The target is the molybdenum cofactor biosynthesis protein MoaD from Eubacteriales.

Target sequence: MQVTVKLFGDLREGRFEEKTSELKENSRVIDVIKKHNLPLEEVAICMVNSEQAEFGRILQNQDTVAFSPPVGGM

Starting nanobody binder, numbered sequentially along its chain: EVQLVESGGGVVQPGGSLRLSCAASGFTVGSFYMSWVRQAPGKGPEWVSSITAERGKTLYADSVKGRFTISRDNSKNTLYLQMNSLRPEDTALYYCARDAFTIDGDSLYHYYDHSSQGTLVTVSS

This is the structural model for those sequences.
């Protein structure tokens, strides 16, 4: 299955801004974090299709998954 | 229906303490990035503190670091702000907000899709 992965902030450094990733069926948000070697302590915002999601959320084909470090302000 | 109901405001002397509570219903507080925001009389809103979903990392505005502590109790579905060493400049309407975030192209923006009505904190002699 394929998902679109978007990175924000310093998670982009040495990686990418947006990329299509191949995943096994029934992969979870946490599996994407591991696949792209994202530092877990810097992943503070996880979104699937524009909604916040838990690390254990099971992904579906053509989902968009976005990750951001903590961001203060409003 | 998503609701946020805050409490704990009041009048306190400088150096005093207050604890604000924000009870959530219609969603799980631990699943969202949650914030406290304040608005002083005649001024615009000012971000105070946030707690992240999942891992519960805390962030603070420089003006409150070391004095305020954000926390949550997932069993009570409630967000807290412990305010210590209060100063007259902390006088404001305090409210909690849920941050849904919006992605627009290459940018991620704060989007407070639900907020409480606010509770007044007055710090005066």
């Amino acid at each position: 299955m394929q998902v679109t992965v978007k990175l924000f902030g310093d998670l982009r450094e040495g990686r990418f801004e947006e990329k299509t990733s191949e995943l096994k069926e029934n992969s979870r948000v946490i599996d994407v974090i591991k696949k792209h070697n994202l530092p877990l302590e810097e992943v503070a915002i996880c979104m699937v299709n524009s909604e916040q999601a838990e690390f254990g959320r099971i992904l579906q084909n053509q989902d968009t998954v976005a990750f951001s470090p903590p961001v203060g302000g409003m | 229906e998503v609701q946020l109901v805050e409490s704990g405001g009041g009048v306190v002397q400088p150096g005093g303490s207050l604890r604000l509570s924000c009870a959530a219903s219609g969603f799980t507080v631990g699943s969202f990035y949650m914030s406290w925001v304040r608005q002083a009389p005649g001024k615009g809103p000012e971000w105070v503190s946030s707690i992240t979903a999942e891992r519960g990392k805390t962030l603070y505005a420089d003006s409150v670091k070391g004095r305020f502590t954000i926390s949550r109790d997932n069993s009570k579905n409630t967000l807290y702000l412990q305010m210590n060493s209060l100063r007259p400049e902390d006088t404001a309407l305090y409210y909690c907000a849920r941050d849904a975030f919006t992605i627009d192209g290459d940018s991620l923006y704060h989007y407070y899709d639900h907020s409480s009505q606010g509770t007044l904190v007055t710090v005066s002699s």

All structures and outcomes here are computed, not measured, and may be mistaken.

Trial 1. Binder E54 lies against target E54 and F55 and hydrogen-bonds to the latter's backbone. What does E to Y at position 54 do?

Prediction: The replacement is expected to be strongly advantageous, and Y54 enters the running best. Its ring rests on target A53 and E54, while the F55 contacts disappear. Relief of repulsion between the two glutamates, together with a broad packing surface, probably outweighs that loss.

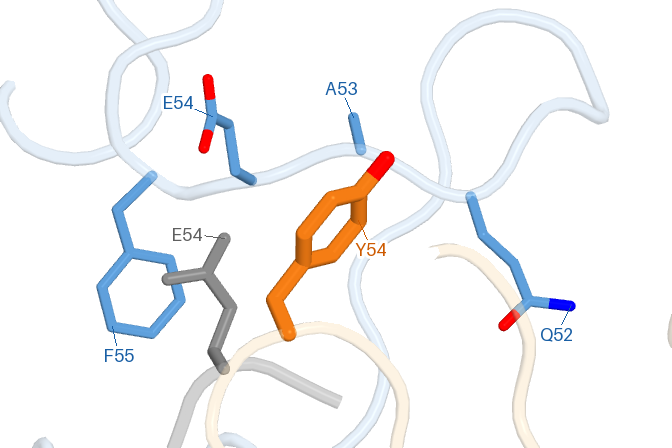
E to Y at position 54, with the old side chain gray, the new one orange, and target Q52, A53, E54 and F55 blue. The close-ups each come from a single predicted structure, whose polar contacts are dashed; some don't hold up in repeat predictions, and the text doesn't count them.

Trial 2. Binder R55 leans on target F55. How does R to W at position 55 fare?

Prediction: It is predicted to be damaging, so R55 stays. Tryptophan touches target L40, E41 and F55 and hydrogen-bonds to the L40 backbone. However, binder Y54 leaves target A53, and binder Y33 loses its backbone bond to target Q52, suggesting that the bulky ring displaces its neighbours.

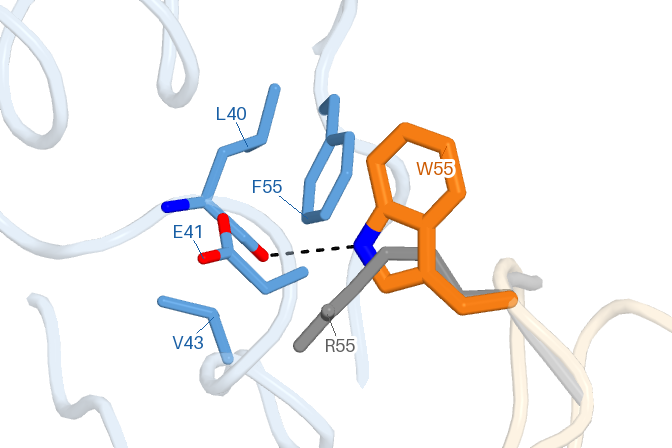
R to W at position 55 near target L40, E41, V43 and F55, with the old binder overlaid on the new pose.

Trial 3. Binder D99 makes a backbone hydrogen bond with target Q52. What follows from D to A at position 99?

Prediction: A damaging effect is expected, and D99 is kept. Alanine only grazes target Q52 and M74, and binder V37 and P45 lose touch with that methionine. Aspartate may help shape the binder's long loop, which would explain why a side-chain change disturbs a backbone bond.

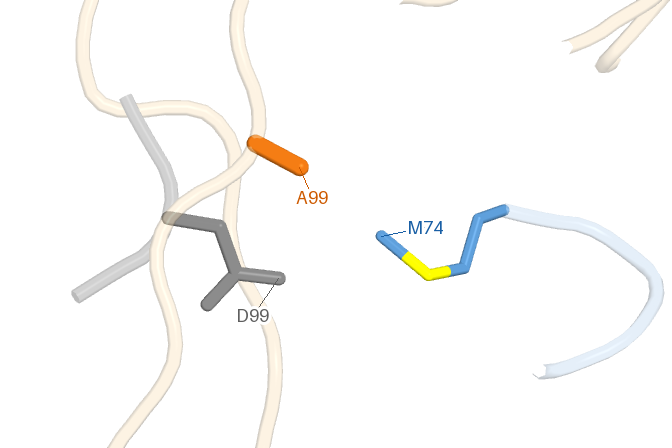
D to A at position 99, shown with target M74.

Trial 4. Binder Y54 covers target A53 and E54. What happens with Y to Q at position 54?

Prediction: This is predicted to be damaging, and Y54 remains. Glutamine meets target E54 and F55 but misses A53, while binder R55 shifts from target F55 to E41. Since glutamine is also neutral, tyrosine appears to offer more than the absence of a negative charge.

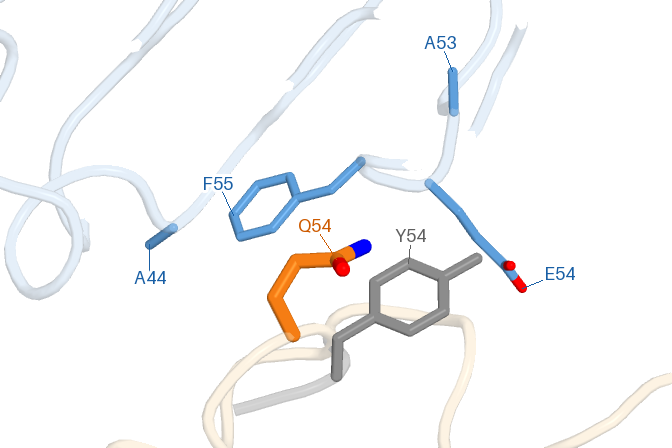
Y to Q at position 54 near target A44, A53, E54 and F55, with the old binder overlaid on the new pose.

Trial 5. Binder R55 touches target F55, while binder H110 lies along target V71, G73 and M74 and hydrogen-bonds to the G72 and G73 backbone. What of R to L at position 55 with H to L at position 110?

Prediction: The pair is expected to be severely damaging, and neither is kept. L55 moves onto target L40 and E41, and L110 retains only target M74. Leucine's side chain cannot hydrogen-bond, which plausibly loosens the hold on the target's tail, although the two effects cannot be separated.

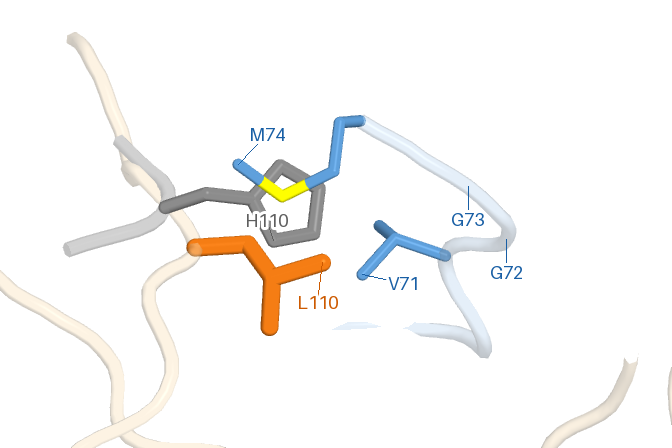
H to L at position 110 beside target V71, G72, G73 and M74.

Trial 6. Binder L59 sits on target P70, and binder Y112 touches target M74 and hydrogen-bonds to the G73 backbone. How do L to V at position 59 and Y to H at position 112 fare together?

Prediction: They are predicted to be damaging, and both are dropped. V59 still reaches target P70, but H112 has no lasting contact, and binder W47 loses target M74. Poorer enclosure of the tail is a likely cause, though valine may contribute.

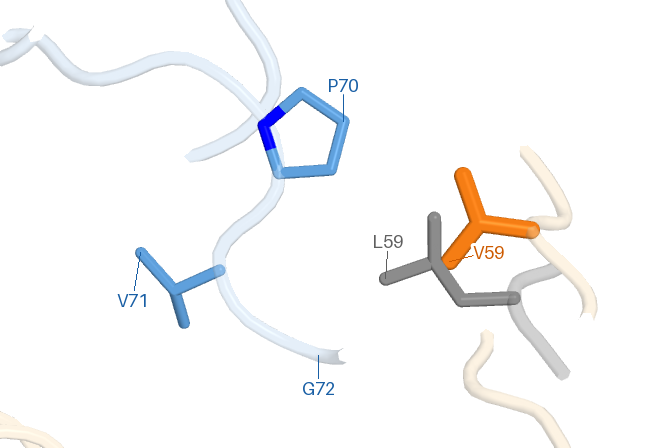
L to V at position 59 beside target P70, V71 and G72.

Trial 7. With binder Y54 resting on target A53 and E54, what does Y to H at position 54 bring?

Prediction: The computed effect is damaging, so tyrosine stays. Histidine touches and hydrogen-bonds to target E54 but misses A53, and binder R55 leaves target F55. As with glutamine, a smaller polar group seems unable to replace tyrosine's packing.

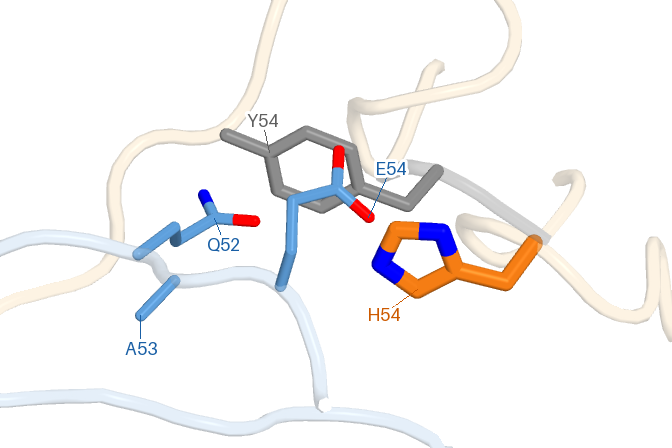
Y to H at position 54 beside target Q52, A53 and E54.

Trial 8. Binder I103 contacts target F8. What is the effect of I to L at position 103?

Prediction: Leucine is predicted to be damaging and is set aside. It reaches both F8 and M47 on the target, but binder Y33 loses its bond to target Q52 and its packing against V71. The local contacts do not explain the result; isoleucine's branch near the backbone may support the loop's shape.

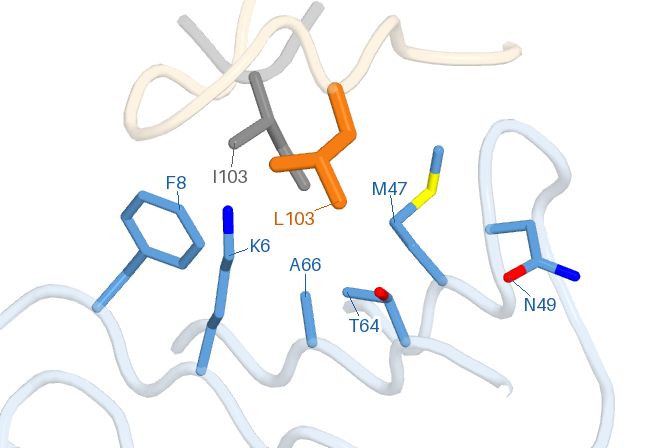
I to L at position 103, with target residues including K6, F8, M47 and A66.

Trial 9. Binder H110 touches target V71, G73 and M74 and bonds to the backbone of G72 and G73. What comes of H to K at position 110?

Prediction: This replacement is expected to be damaging, leaving H110 in place. Lysine contacts only target V71, and binder V37 and P45 separate from target M74. A flexible amine apparently cannot reproduce the hydrogen-bond geometry of histidine's compact ring.

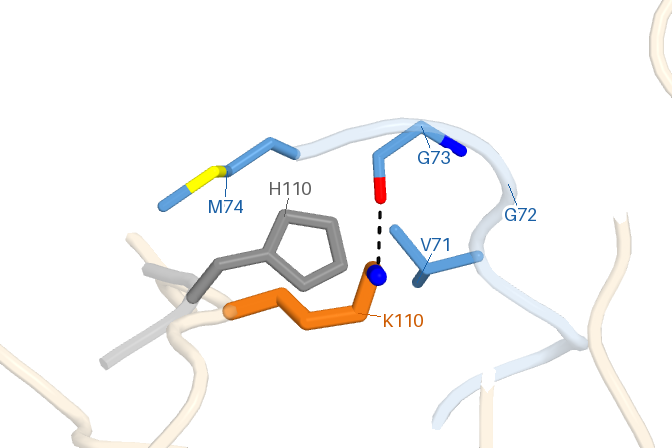
H to K at position 110 beside target V71, G72, G73 and M74.

Trial 10. Binder S107 only brushes target F8. What does S to G at position 107 do?

Prediction: It is predicted to be tolerated, with no clear change, and the running best keeps serine. Glycine is just as marginal to target F8, so the hydroxyl probably contributes little.

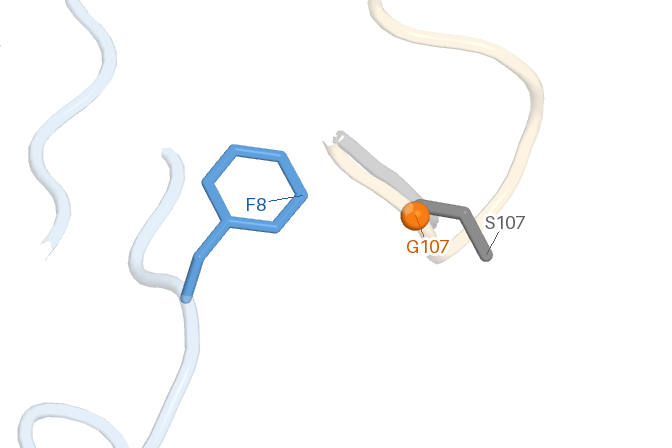
S to G at position 107, shown with target F8.

Trial 11. From the same glancing contact between binder S107 and target F8, how does S to A at position 107 fare?

Prediction: Alanine is expected to be tolerated, making little difference, and is not adopted. It too skims target F8, suggesting that small residues are interchangeable here.

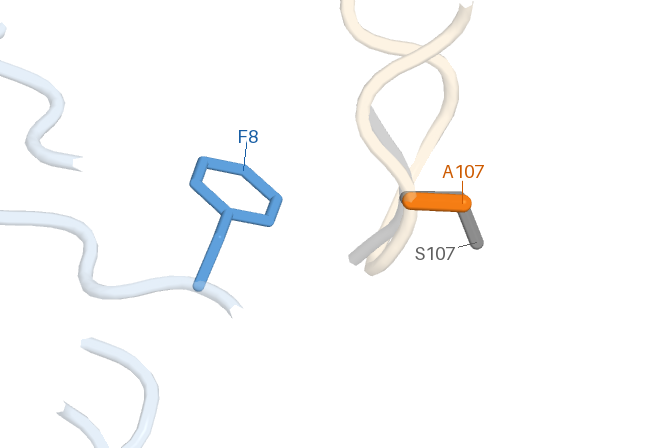
S to A at position 107, shown with target F8.

Trial 12. Binder Y112 bonds to the backbone of target G73 and lies against M74. What happens with Y to I at position 112?

Prediction: The modelled outcome is damaging, and the replacement is discarded. Isoleucine keeps target M74 but lacks the hydrogen bond. Binder W47 also loses target M74, and binder Y33 and F101 stop packing against target V71. A large flat ring may be needed to organize this region.

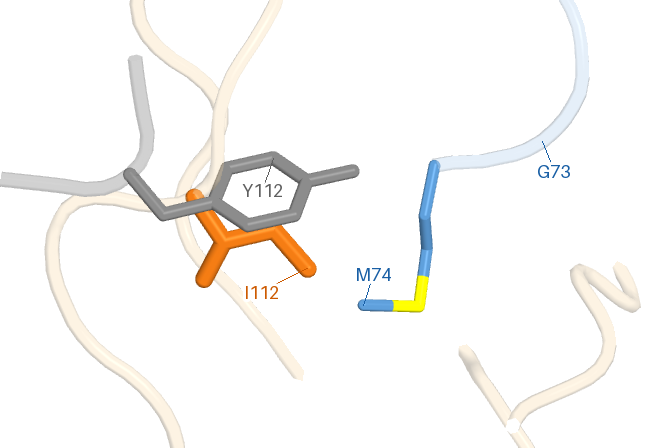
Y to I at position 112 beside target G73 and M74.

Trial 13. Binder S31 grazes target Q52, and binder F101 spans target I45, M47, Q52 and V71. What results from S to P at position 31 with F to L at position 101?

Prediction: Together they are predicted to be damaging, so neither carries forward. P31 still only grazes target Q52, while L101 keeps the old partners except target V71. Reduced hydrophobic coverage or proline's backbone restriction could be responsible.

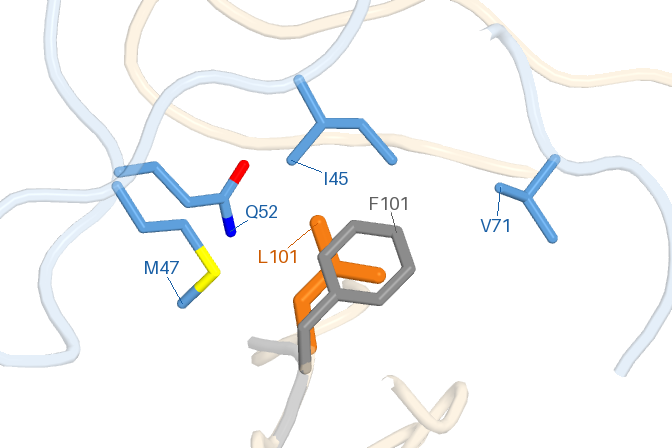
F to L at position 101 among target I45, M47, Q52 and V71.

Trial 14. Binder R55 rests against target F55. What is the effect of R to Y at position 55?

Prediction: A severely damaging effect is expected, and arginine stays. Tyrosine leaves target F55 and scarcely reaches L40. As with tryptophan, binder Y54 loses target A53 and binder Y33 loses its bond to target Q52, so rigid rings seem to fit poorly here.

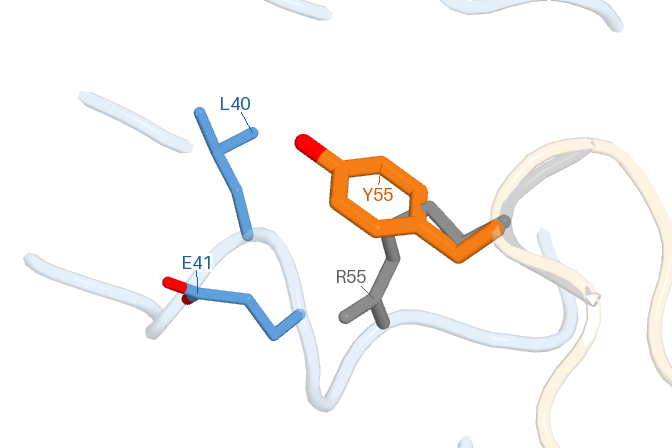
R to Y at position 55 near target L40 and E41, with the old binder overlaid on the new pose.

Trial 15. Binder K57 hydrogen-bonds to the backbone of target E41, and binder Y112 bonds to that of target G73 while touching M74. How do K to M at position 57 and Y to F at position 112 fare?

Prediction: The combination is predicted to be advantageous, and both join the running best. Both hydrogen bonds go, but M57 settles on target A44 and F112 keeps target M74. Methionine plausibly suits the nonpolar alanine, while phenylalanine preserves the large ring that histidine and isoleucine lack. Neither can be credited alone.

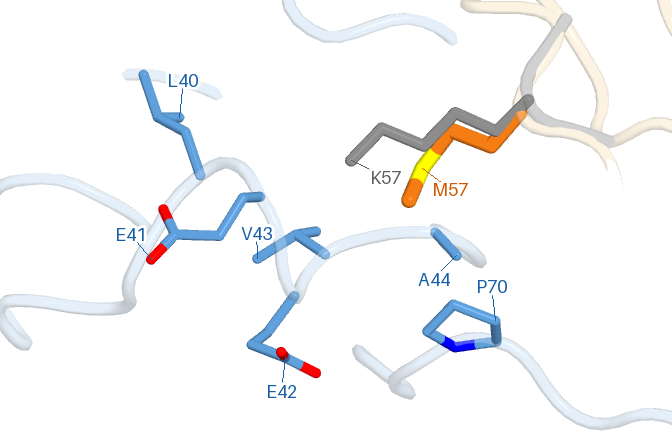
K to M at position 57, with target residues including E41, A44 and P70.

Trial 16. Binder R55 now hydrogen-bonds to the backbone of target L40 and V43 as well as touching F55. What does R to N at position 55 do?

Prediction: It is expected to be tolerated, with no clear gain, so R55 is retained. Asparagine keeps the bond to target V43, and binder M57 gains contact with target E41. A hydrogen-bond donor that reaches V43 may be enough, even without a positive charge.

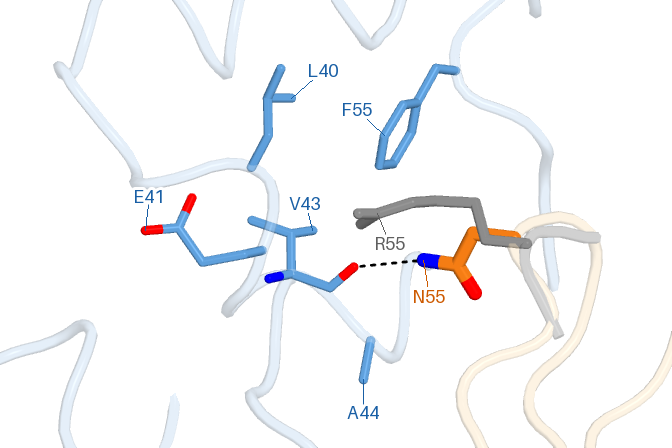
R to N at position 55, with target residues including L40, V43 and F55.

Trial 17. Binder R55 engages target L40, V43 and F55, whereas binder S107 hardly meets target F8. What follows from R to G at position 55 with S to R at position 107?

Prediction: This pair is predicted to be severely damaging and is dropped. G55 makes no stable contact, R107 only brushes target F8, and binder Y54 slips from target A53 toward F55. Losing arginine's backbone bonds is the likelier cause, though this trial does not isolate it.

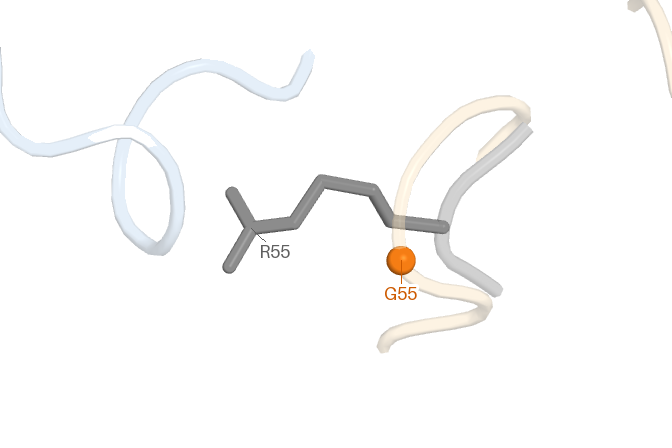
R to G at position 55, with the old binder overlaid on the new pose and no target residue near enough to draw.

Trial 18. Binder Y33 touches target I45 and V71, bonds to the V71 backbone, and makes a backbone hydrogen bond with target Q52. What happens with Y to G at position 33?

Prediction: Glycine is predicted to be advantageous and enters the running best. It keeps only the bond to target Q52, but binder A53 and F101 now contact that glutamine, with F101 leaving target V71, and binder I103 reaches target M47. Removing the ring may let neighbouring loops settle closer.

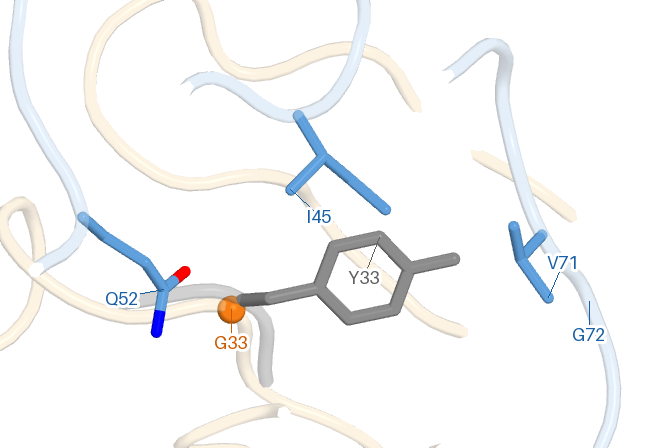
Y to G at position 33 among target I45, Q52, V71 and G72.

Trial 19. Binder R55 still bonds to the backbone of target L40 and V43 and leans on F55. How does R to G at position 55 fare alone?

Prediction: The replacement is expected to be severely damaging, and R55 stays. Glycine has no steady partner, and binder W47, I103 and H110 lose packing against target G72, M47 and G73, respectively. Position 55 thus appears to steady distant parts of the interface too.

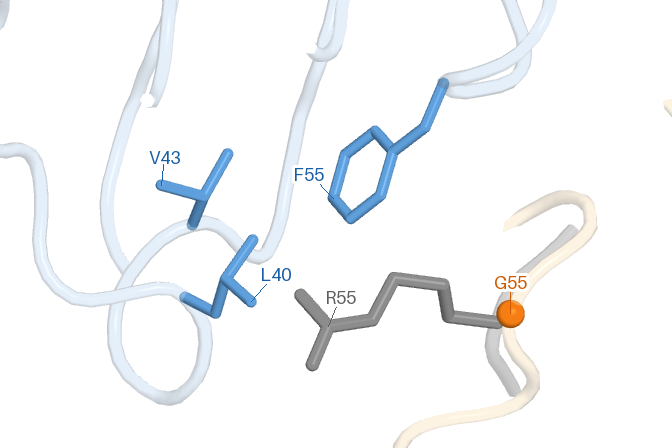
R to G at position 55, shown with target L40, V43 and F55.

The overall best carries Y to G at position 33, E to Y at position 54, K to M at position 57 and Y to F at position 112. Together these are predicted to be strongly advantageous over the start, with a confidently modelled interface.

Final sequence: EVQLVESGGGVVQPGGSLRLSCAASGFTVGSFGMSWVRQAPGKGPEWVSSITAYRGMTLYADSVKGRFTISRDNSKNTLYLQMNSLRPEDTALYYCARDAFTIDGDSLYHYFDHSSQGTLVTVSS

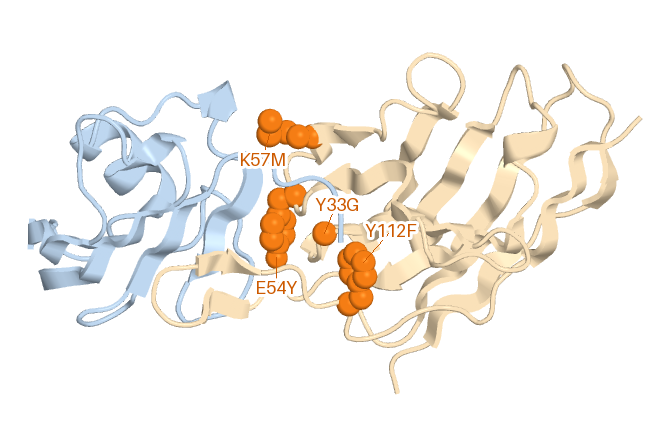
The whole final complex, with the target pale blue, the binder pale orange, and side chains that differ from the start as orange spheres.

The predictions favor a binder that encloses the target's tail, V71 to M74. Binder H110 supplies hydrogen bonds to its backbone, while V37, P45, W47 and a six-membered aromatic ring at 112 surround target M74. Hydrophobic binder residues F101, I103 and L108 cover the patch formed by target F8, I45 and M47, and glycine at 33 appears to leave room for packing around target Q52.

Elsewhere, they favor tyrosine at binder position 54 against target A53 and E54, and arginine or asparagine at 55 to bond with the target's V43 backbone. Methionine at 57 against target A44 is supported only in combination with binder F112, while position 107 accepts small residues. They disfavor an acid facing target E54, glycine or bulky rings at 55, lysine at 110, isoleucine at 112, and even the modest changes to alanine at 99 or leucine at 103.